The target is a PAAR repeat-containing protein from Pseudomonadota: MKSVVRLGDTTDHGGSVIESIPHTNLNGKPMAGKGNLVMCPLCKGPFPIVEGSSTYSVNGVAVALDGMKTACGASLIASGSRASVHR

The starting binder is a 123-residue nanobody: QVQLQESGGGLVQAGGSLRLSCTTSGRTSSLIAISWFRQAPGEEREFVGAISLRNGIADYADSVKGRFTISRDNAKNTFYLQMNSLKTEDTAVYYCAASDRRNYGSGKPYSYWGQGTQVTVSS

Structure prediction before any mutation:
Amino acid sequence: MKSVVRLGDTTDHGGSVIESIPHTNLNGKPMAGKGNLVMCPLCKGPFPIVEGSSTYSVNGVAVALDGMKTACGASLIASGSRASVHR
Amino acid sequence: QVQLQESGGGLVQAGGSLRLSCTTSGRTSSLIAISWFRQAPGEEREFVGAISLRNGIADYADSVKGRFTISRDNAKNTFYLQMNSLKTEDTAVYYCAASDRRNYGSGKPYSYWGQGTQVTVSS
């Protein structure tokens, strides 16, 4: 099971997710999915998420998971997957 | 096909404000984002900020964050760049660019560009 990407999550290019699936909420932030935009400072512009879960969709949008790619080649970093390693 | 036209450039004193406009026309239904860039003489084009057409959320380069704001007027097919607290280093030609969902692969983030408008900030 992989963590769901949410609005405001980052990428390994230092970018951030600036769009989300409307009317969703996962632990206080809306979920992001395939086609939602990521602002990428390295590649200088907005790029869509180009991957999504084959088994989990919300409102017709495949939900984006940790490690999935944007059109500029960045990998998404779901915030939950990084918070669990401190103990 | 989409056309972009910038306007509103001019001369302004440091500390002042200026609002640029980007008017879109043509087949705009597939556009997904409007971005602003600037280019000073002898320098590479610098990203200023972008706004998603789908939810209206904008983000900005660190050099302008807190001073510049992107907004839209859907009735006029127009996007604005409000520039406050201007500095001499903001002097540049400013361009708007549009991203089209039909072309948003890794090599083509901007499908259409305006011709630019000059902003000059004097000390």

The site combines strand residues of the target, including Leu37, Met39 and Lys44 through Pro48, with a loop carrying Ile18, Glu19 and Ser20. At the start, the binder's CDR2 meets this loop and Met39, CDR1 touches Pro46, and CDR3 lies along the stretch from Lys44 to Pro48. Numbering is sequential along each chain and follows no antibody scheme. All structures and binding changes here are computed, and none has been confirmed by measurement. Each variant makes one swap in the best design so far, called the reference.

Consider N55Y, in CDR2. Relative to the starting design, predicted affinity is lowered. Asn55 hydrogen-bonds to the backbone of target Ile18, whereas the tyrosine variant cannot be placed reliably on the target. A large ring may fit poorly where a small polar group approaches the loop.

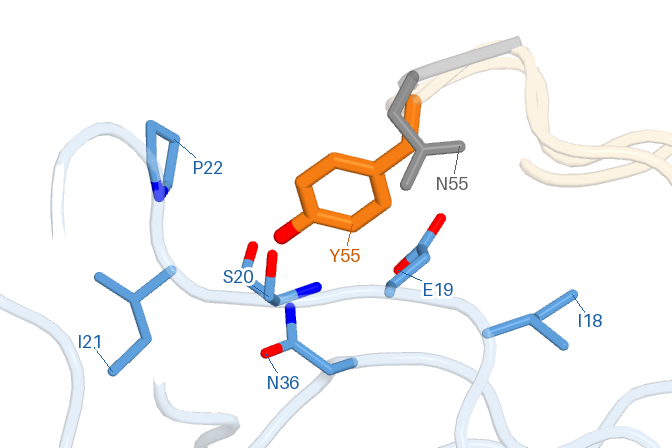
N55Y is laid onto the earlier design's pose near target Ile18, Glu19 and Ser20, with the old side chain gray, the new one orange and target residues blue. Each close-up shows one of several predicted models, with close polar atoms joined by dashes; a bond that most other predictions lack is treated as absent in the text.

With N55D, binding rises sharply, per the model. Asp55 trades the bond to target Ile18 for one to the Ser20 backbone and rests against Glu19. Binder Arg54 also bonds to that backbone, giving up its Glu19 salt bridge and its bond to Gly35, while binder Ser52 gains contact with Ile18. A short carboxylate is a good partner for a backbone NH and may seat CDR2 better on the loop. This variant becomes the reference.

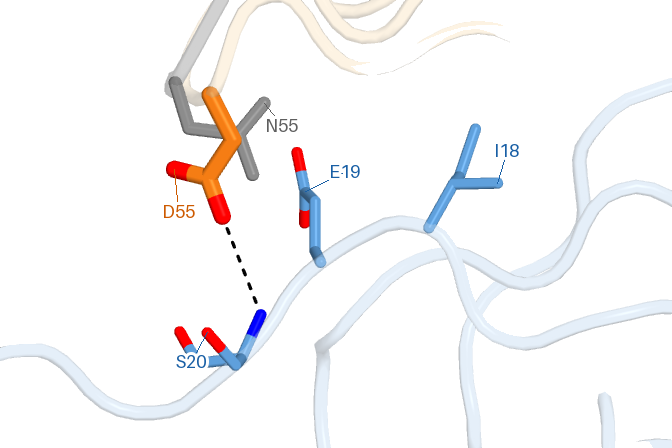
N55D is shown with target Ile18, Glu19 and Ser20.

I57T, also in CDR2, likely disfavors complex formation, and strongly. Ile57 lies against target Leu7 and Ile18, making a small hydrophobic cluster. The variant yields no dependable pose, but a shorter, more polar threonine would presumably cover those side chains less well.

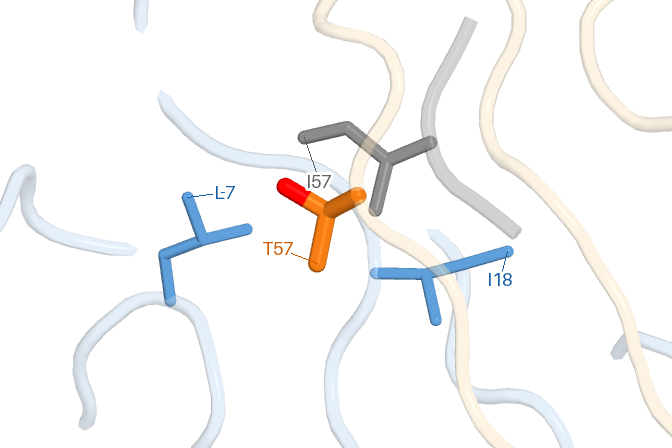
I57T appears beside target Leu7 and Ile18.

Swapping in D55E is predicted to leave a much weaker binder. Glu55 keeps the contacts with target Glu19 and Ser20, bonds further to Ser20 and reaches Leu7. Binder Arg54 regains its salt bridge, but binder Ser52 lets go of Glu19 and bonds to the Ile18 backbone. The extra methylene may shift CDR2 enough to outweigh the added contacts.

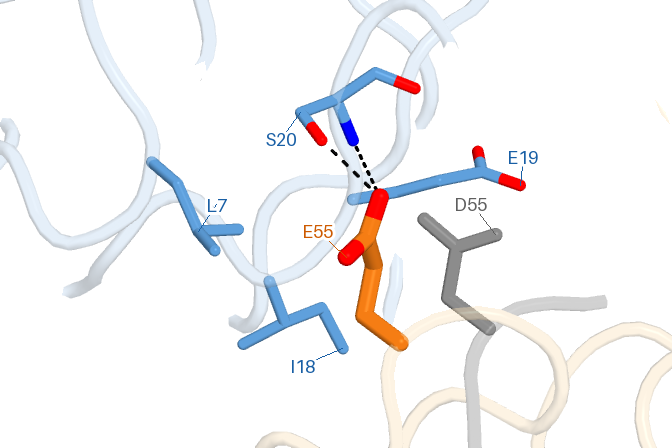
D55E is drawn with target Leu7, Ile18, Glu19 and Ser20.

D59K raises a flag for a large predicted loss of affinity. In the reference, this CDR2 aspartate hydrogen-bonds to target Ser16 and sits against Met39. Lysine is longer, oppositely charged and unable to accept a hydrogen bond. Any of these could matter, and without a reliable pose they cannot be separated.

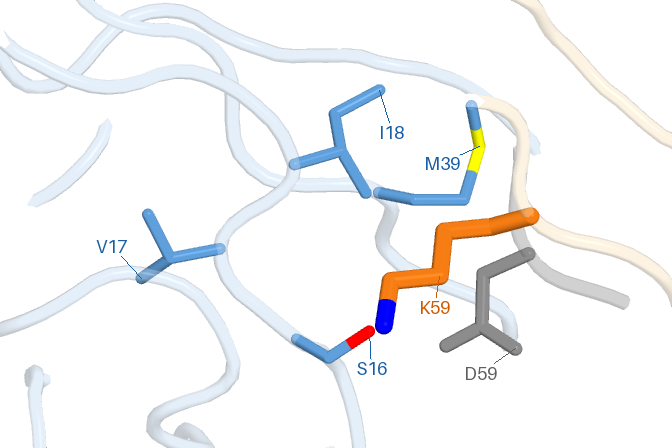
D59K is shown near target Ser16, Ile18 and Met39.

S35L, in CDR1, is likely very detrimental to binding relative to the reference. Binder Ser35 only grazes target Pro46, yet with leucine there the complex becomes uncertain. A light contact need not mean spare room: the branched side chain may crowd the target or neighboring binder residues.

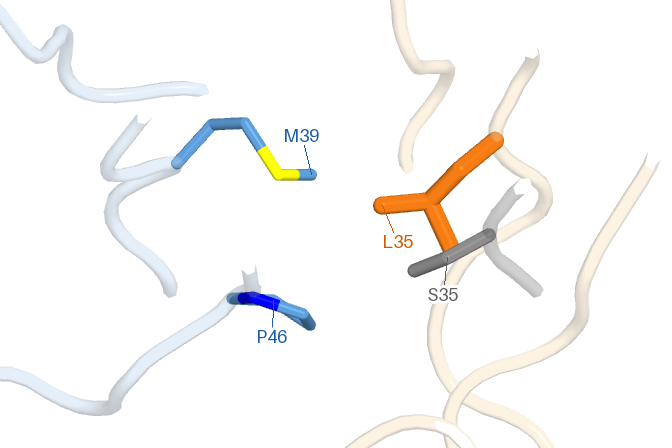
S35L appears with target Met39 and Pro46.

Consider Y104R, in CDR3: computed affinity falls far below that of the reference. Tyr104 bonds to the backbone of target Gly35 and lies against Gly35 and Pro48. Arginine preserves the bond but loses the packing, which suggests that the flat ring is what counts. Elsewhere, binder Ala33 loses target Pro46 and binder Ser52 loses Glu19, so the cost may be spread across the interface.

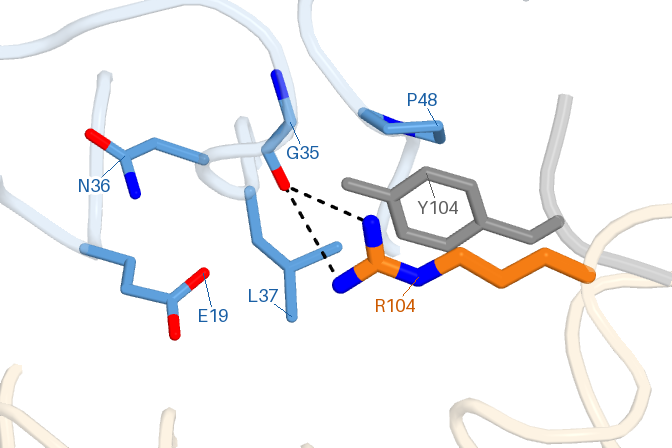
Y104R is drawn with target Gly35, Leu37 and Pro48.

When D59Y is tried, modelled binding drops steeply. The aspartate that meets target Ser16 and Met39 gives way to a bulky, neutral ring, and no trustworthy pose results. Aromatic rings often pair well with methionine, but this spot may be too tight for one.

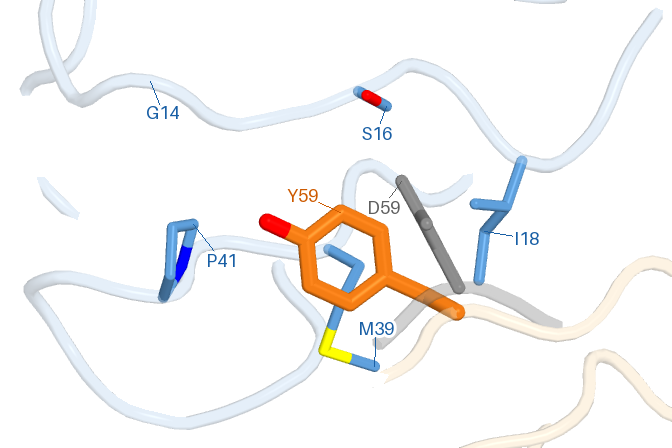
D59Y is shown among target Ser16, Ile18, Met39 and Pro41.

S52P, in CDR2, likely weighs heavily against complex formation. Proline still touches target Ile18 but loses serine's hydrogen bond and packing with Glu19. New contacts appear, including a salt bridge from binder Glu44 to target Lys44, while binder Ala33 loses Pro46 and binder Phe47 loses Lys44 and Gly45. Removing the hydroxyl and constraining the backbone may together tilt the binder.

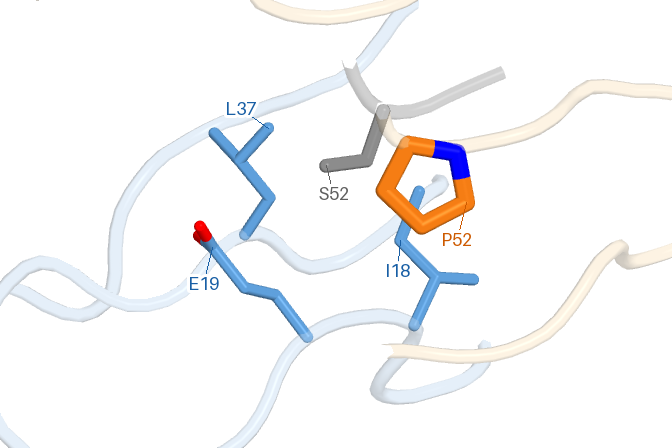
S52P appears beside target Ile18, Glu19 and Leu37.

Swapping in A50F is expected to make the binder far weaker. Ala50, in CDR2, just brushes target Met39, and the phenylalanine variant has no well-defined placement. As with binder Ser35, a small residue here probably lets the two surfaces approach closely.

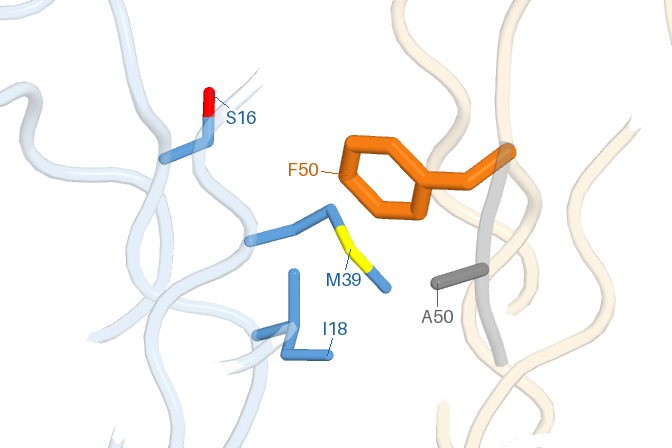
A50F is drawn with target Ser16, Ile18 and Met39.

The flag on D55G is for a large computed affinity loss. Glycine gives up the bond to the target Ser20 backbone and scarcely reaches Glu19. Binder Arg54 loses its own Ser20 bond and returns to the Glu19 salt bridge, while binder Ser52 no longer packs against Glu19. That salt bridge has now appeared in several designs ranked below the reference, so it seems a poor substitute for the arrangement around Asp55.

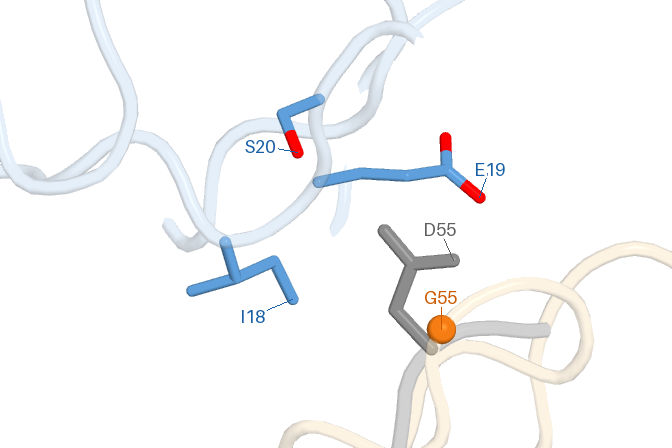
D55G is shown with target Ile18, Glu19 and Ser20.

S111Y, in CDR3, is likely beneficial for binding. Ser111 has no lasting contact with the target, whereas Tyr111 reaches the backbone of Lys44. Binder Tyr110 loses its own bond there and its contact with Pro46, while binder Tyr104 gains a bond to the Pro46 backbone and packing against target Phe47. The benefit may come from this wider resettling of CDR3. The reference is now N55D+S111Y.

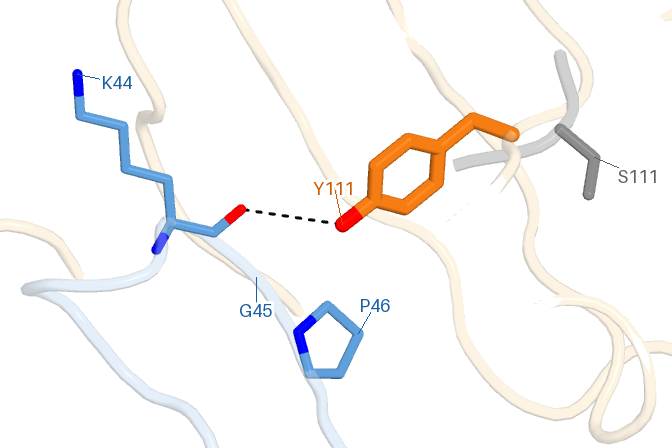
S111Y appears alongside target Lys44, Gly45 and Pro46.

Consider D59E. Against the new reference, predicted affinity is greatly lowered. Glu59 retains the contacts with target Ser16 and Met39 and adds Ile18, so its own contacts do not explain the loss. Farther away, some contacts are gained, but binder Ser52 loses its bond to Glu19, and binder Ala33 and Tyr104 lose target Pro46 and Phe47, respectively. With charge unchanged, length is the likely problem.

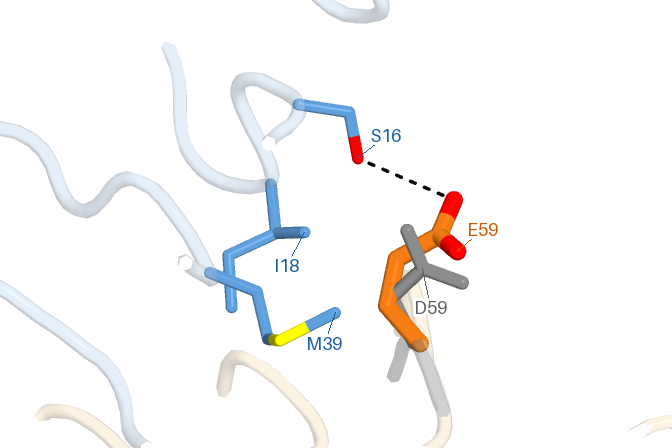
D59E is drawn with target Ser16, Ile18 and Met39.

With R54K, in CDR2, binding holds about steady in the model. Lysine keeps the packing against target Glu19 and the bond to the Ser20 backbone, losing only the contact with Pro22. Either long, basic side chain appears able to do this job. The reference keeps Arg54.

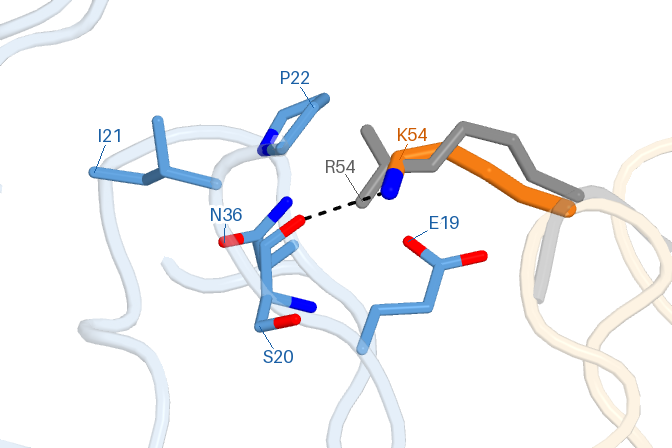
R54K is shown near target Glu19, Ser20 and Pro22.

G107Y, in CDR3, likely leaves complex formation about unchanged. Gly107 makes glancing contact with target Phe47 and Ala71, and tyrosine settles against Cys72 instead. There seems to be room for a ring here but little reward for it, and the swap is not carried forward.

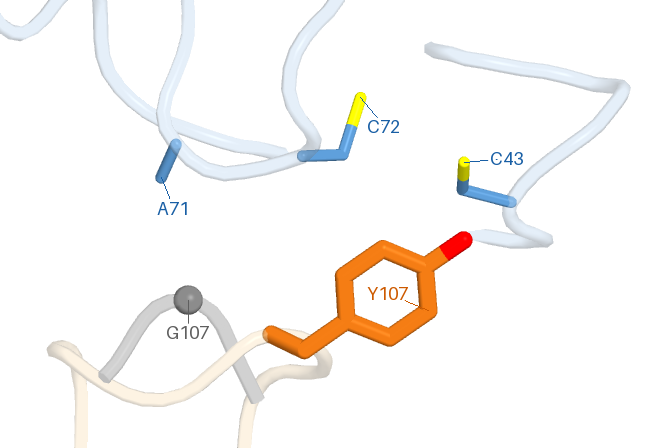
G107Y appears with target Cys43, Ala71 and Cys72.

Swapping in I32Y, in CDR1, is predicted to give a stronger binder. Ile32 touches target Leu37, while Tyr32 spans both Leu37 and Pro46, plausibly covering more of this nonpolar surface. Binder Tyr104 also shifts from target Pro46 and Phe47 back to Gly35. The swap joins the reference.

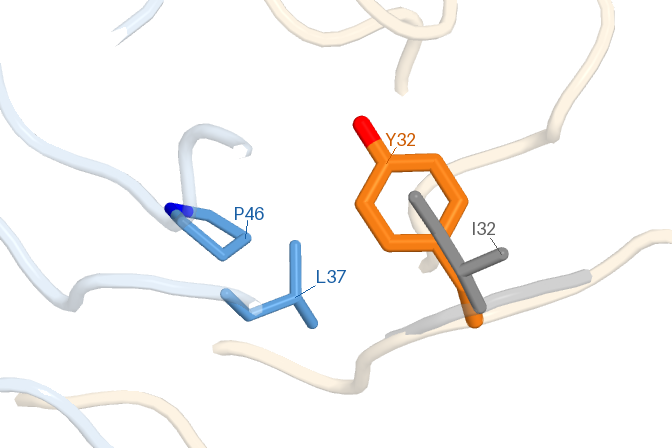
I32Y is drawn beside target Leu37 and Pro46.

Y104F is likely neutral for binding relative to that reference. Phenylalanine loses the hydrogen bond to the target Gly35 backbone but stays against Gly35 and Pro48. Y104R, in an earlier reference, keeps the bond, loses the packing and fares far worse. Together they suggest that the ring matters more than the hydroxyl. Tyr104 is retained.

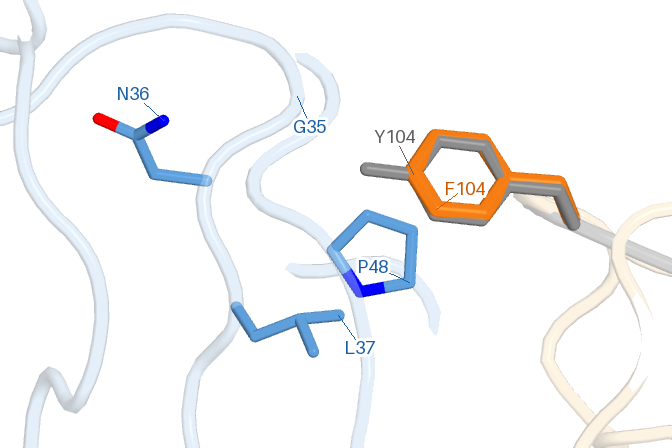
Y104F is shown with target Gly35, Leu37 and Pro48.

The best design overall is I32Y+N55D+S111Y, which has a confidently modelled interface and is predicted to bind far better than the start: QVQLQESGGGLVQAGGSLRLSCTTSGRTSSLYAISWFRQAPGEEREFVGAISLRDGIADYADSVKGRFTISRDNAKNTFYLQMNSLKTEDTAVYYCAASDRRNYGSGKPYYYWGQGTQVTVSS

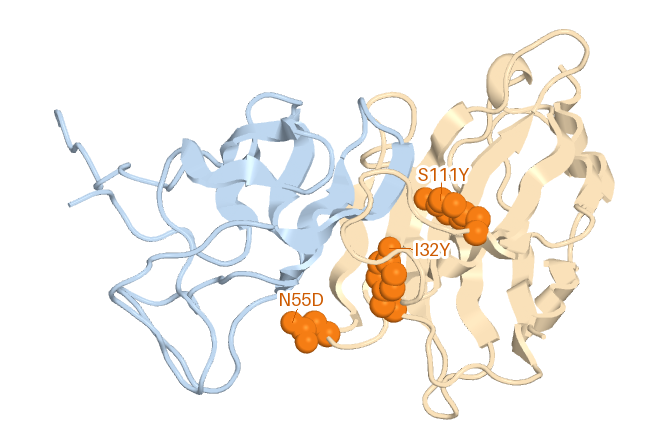
The whole final complex is shown with the target pale blue, the binder pale orange and the side chains that differ from the start as orange spheres.

The predictions favor a binder whose CDR2 fits the target closely around Ser16 and the Ile18 to Ser20 loop. That means short polar side chains: Ser52 bonding to target Glu19, Asp55 to the Ser20 backbone and Asp59 to Ser16. Beside them, hydrophobic Ile57 covers target Leu7 and Ile18, and binder position 54 takes either arginine or lysine.

Along the target's strands, the predictions favor aromatic rings: Tyr32 over Leu37 and Pro46, tyrosine or phenylalanine at 104 against Gly35 and Pro48, and Tyr111 reaching the Lys44 backbone. The binder's Ala33, Pro109 and framework Phe37 and Phe47 add packing, though no variant tests them.

The swaps to avoid, on these predictions, are those that put bulk at binder positions 35 or 50, proline at 52, threonine at 57 or arginine at 104. Positions 55 and 59 look especially exacting: aspartate outranks every alternative tried, and even glutamate, with the same charge and one more methylene, is predicted to bind far more weakly.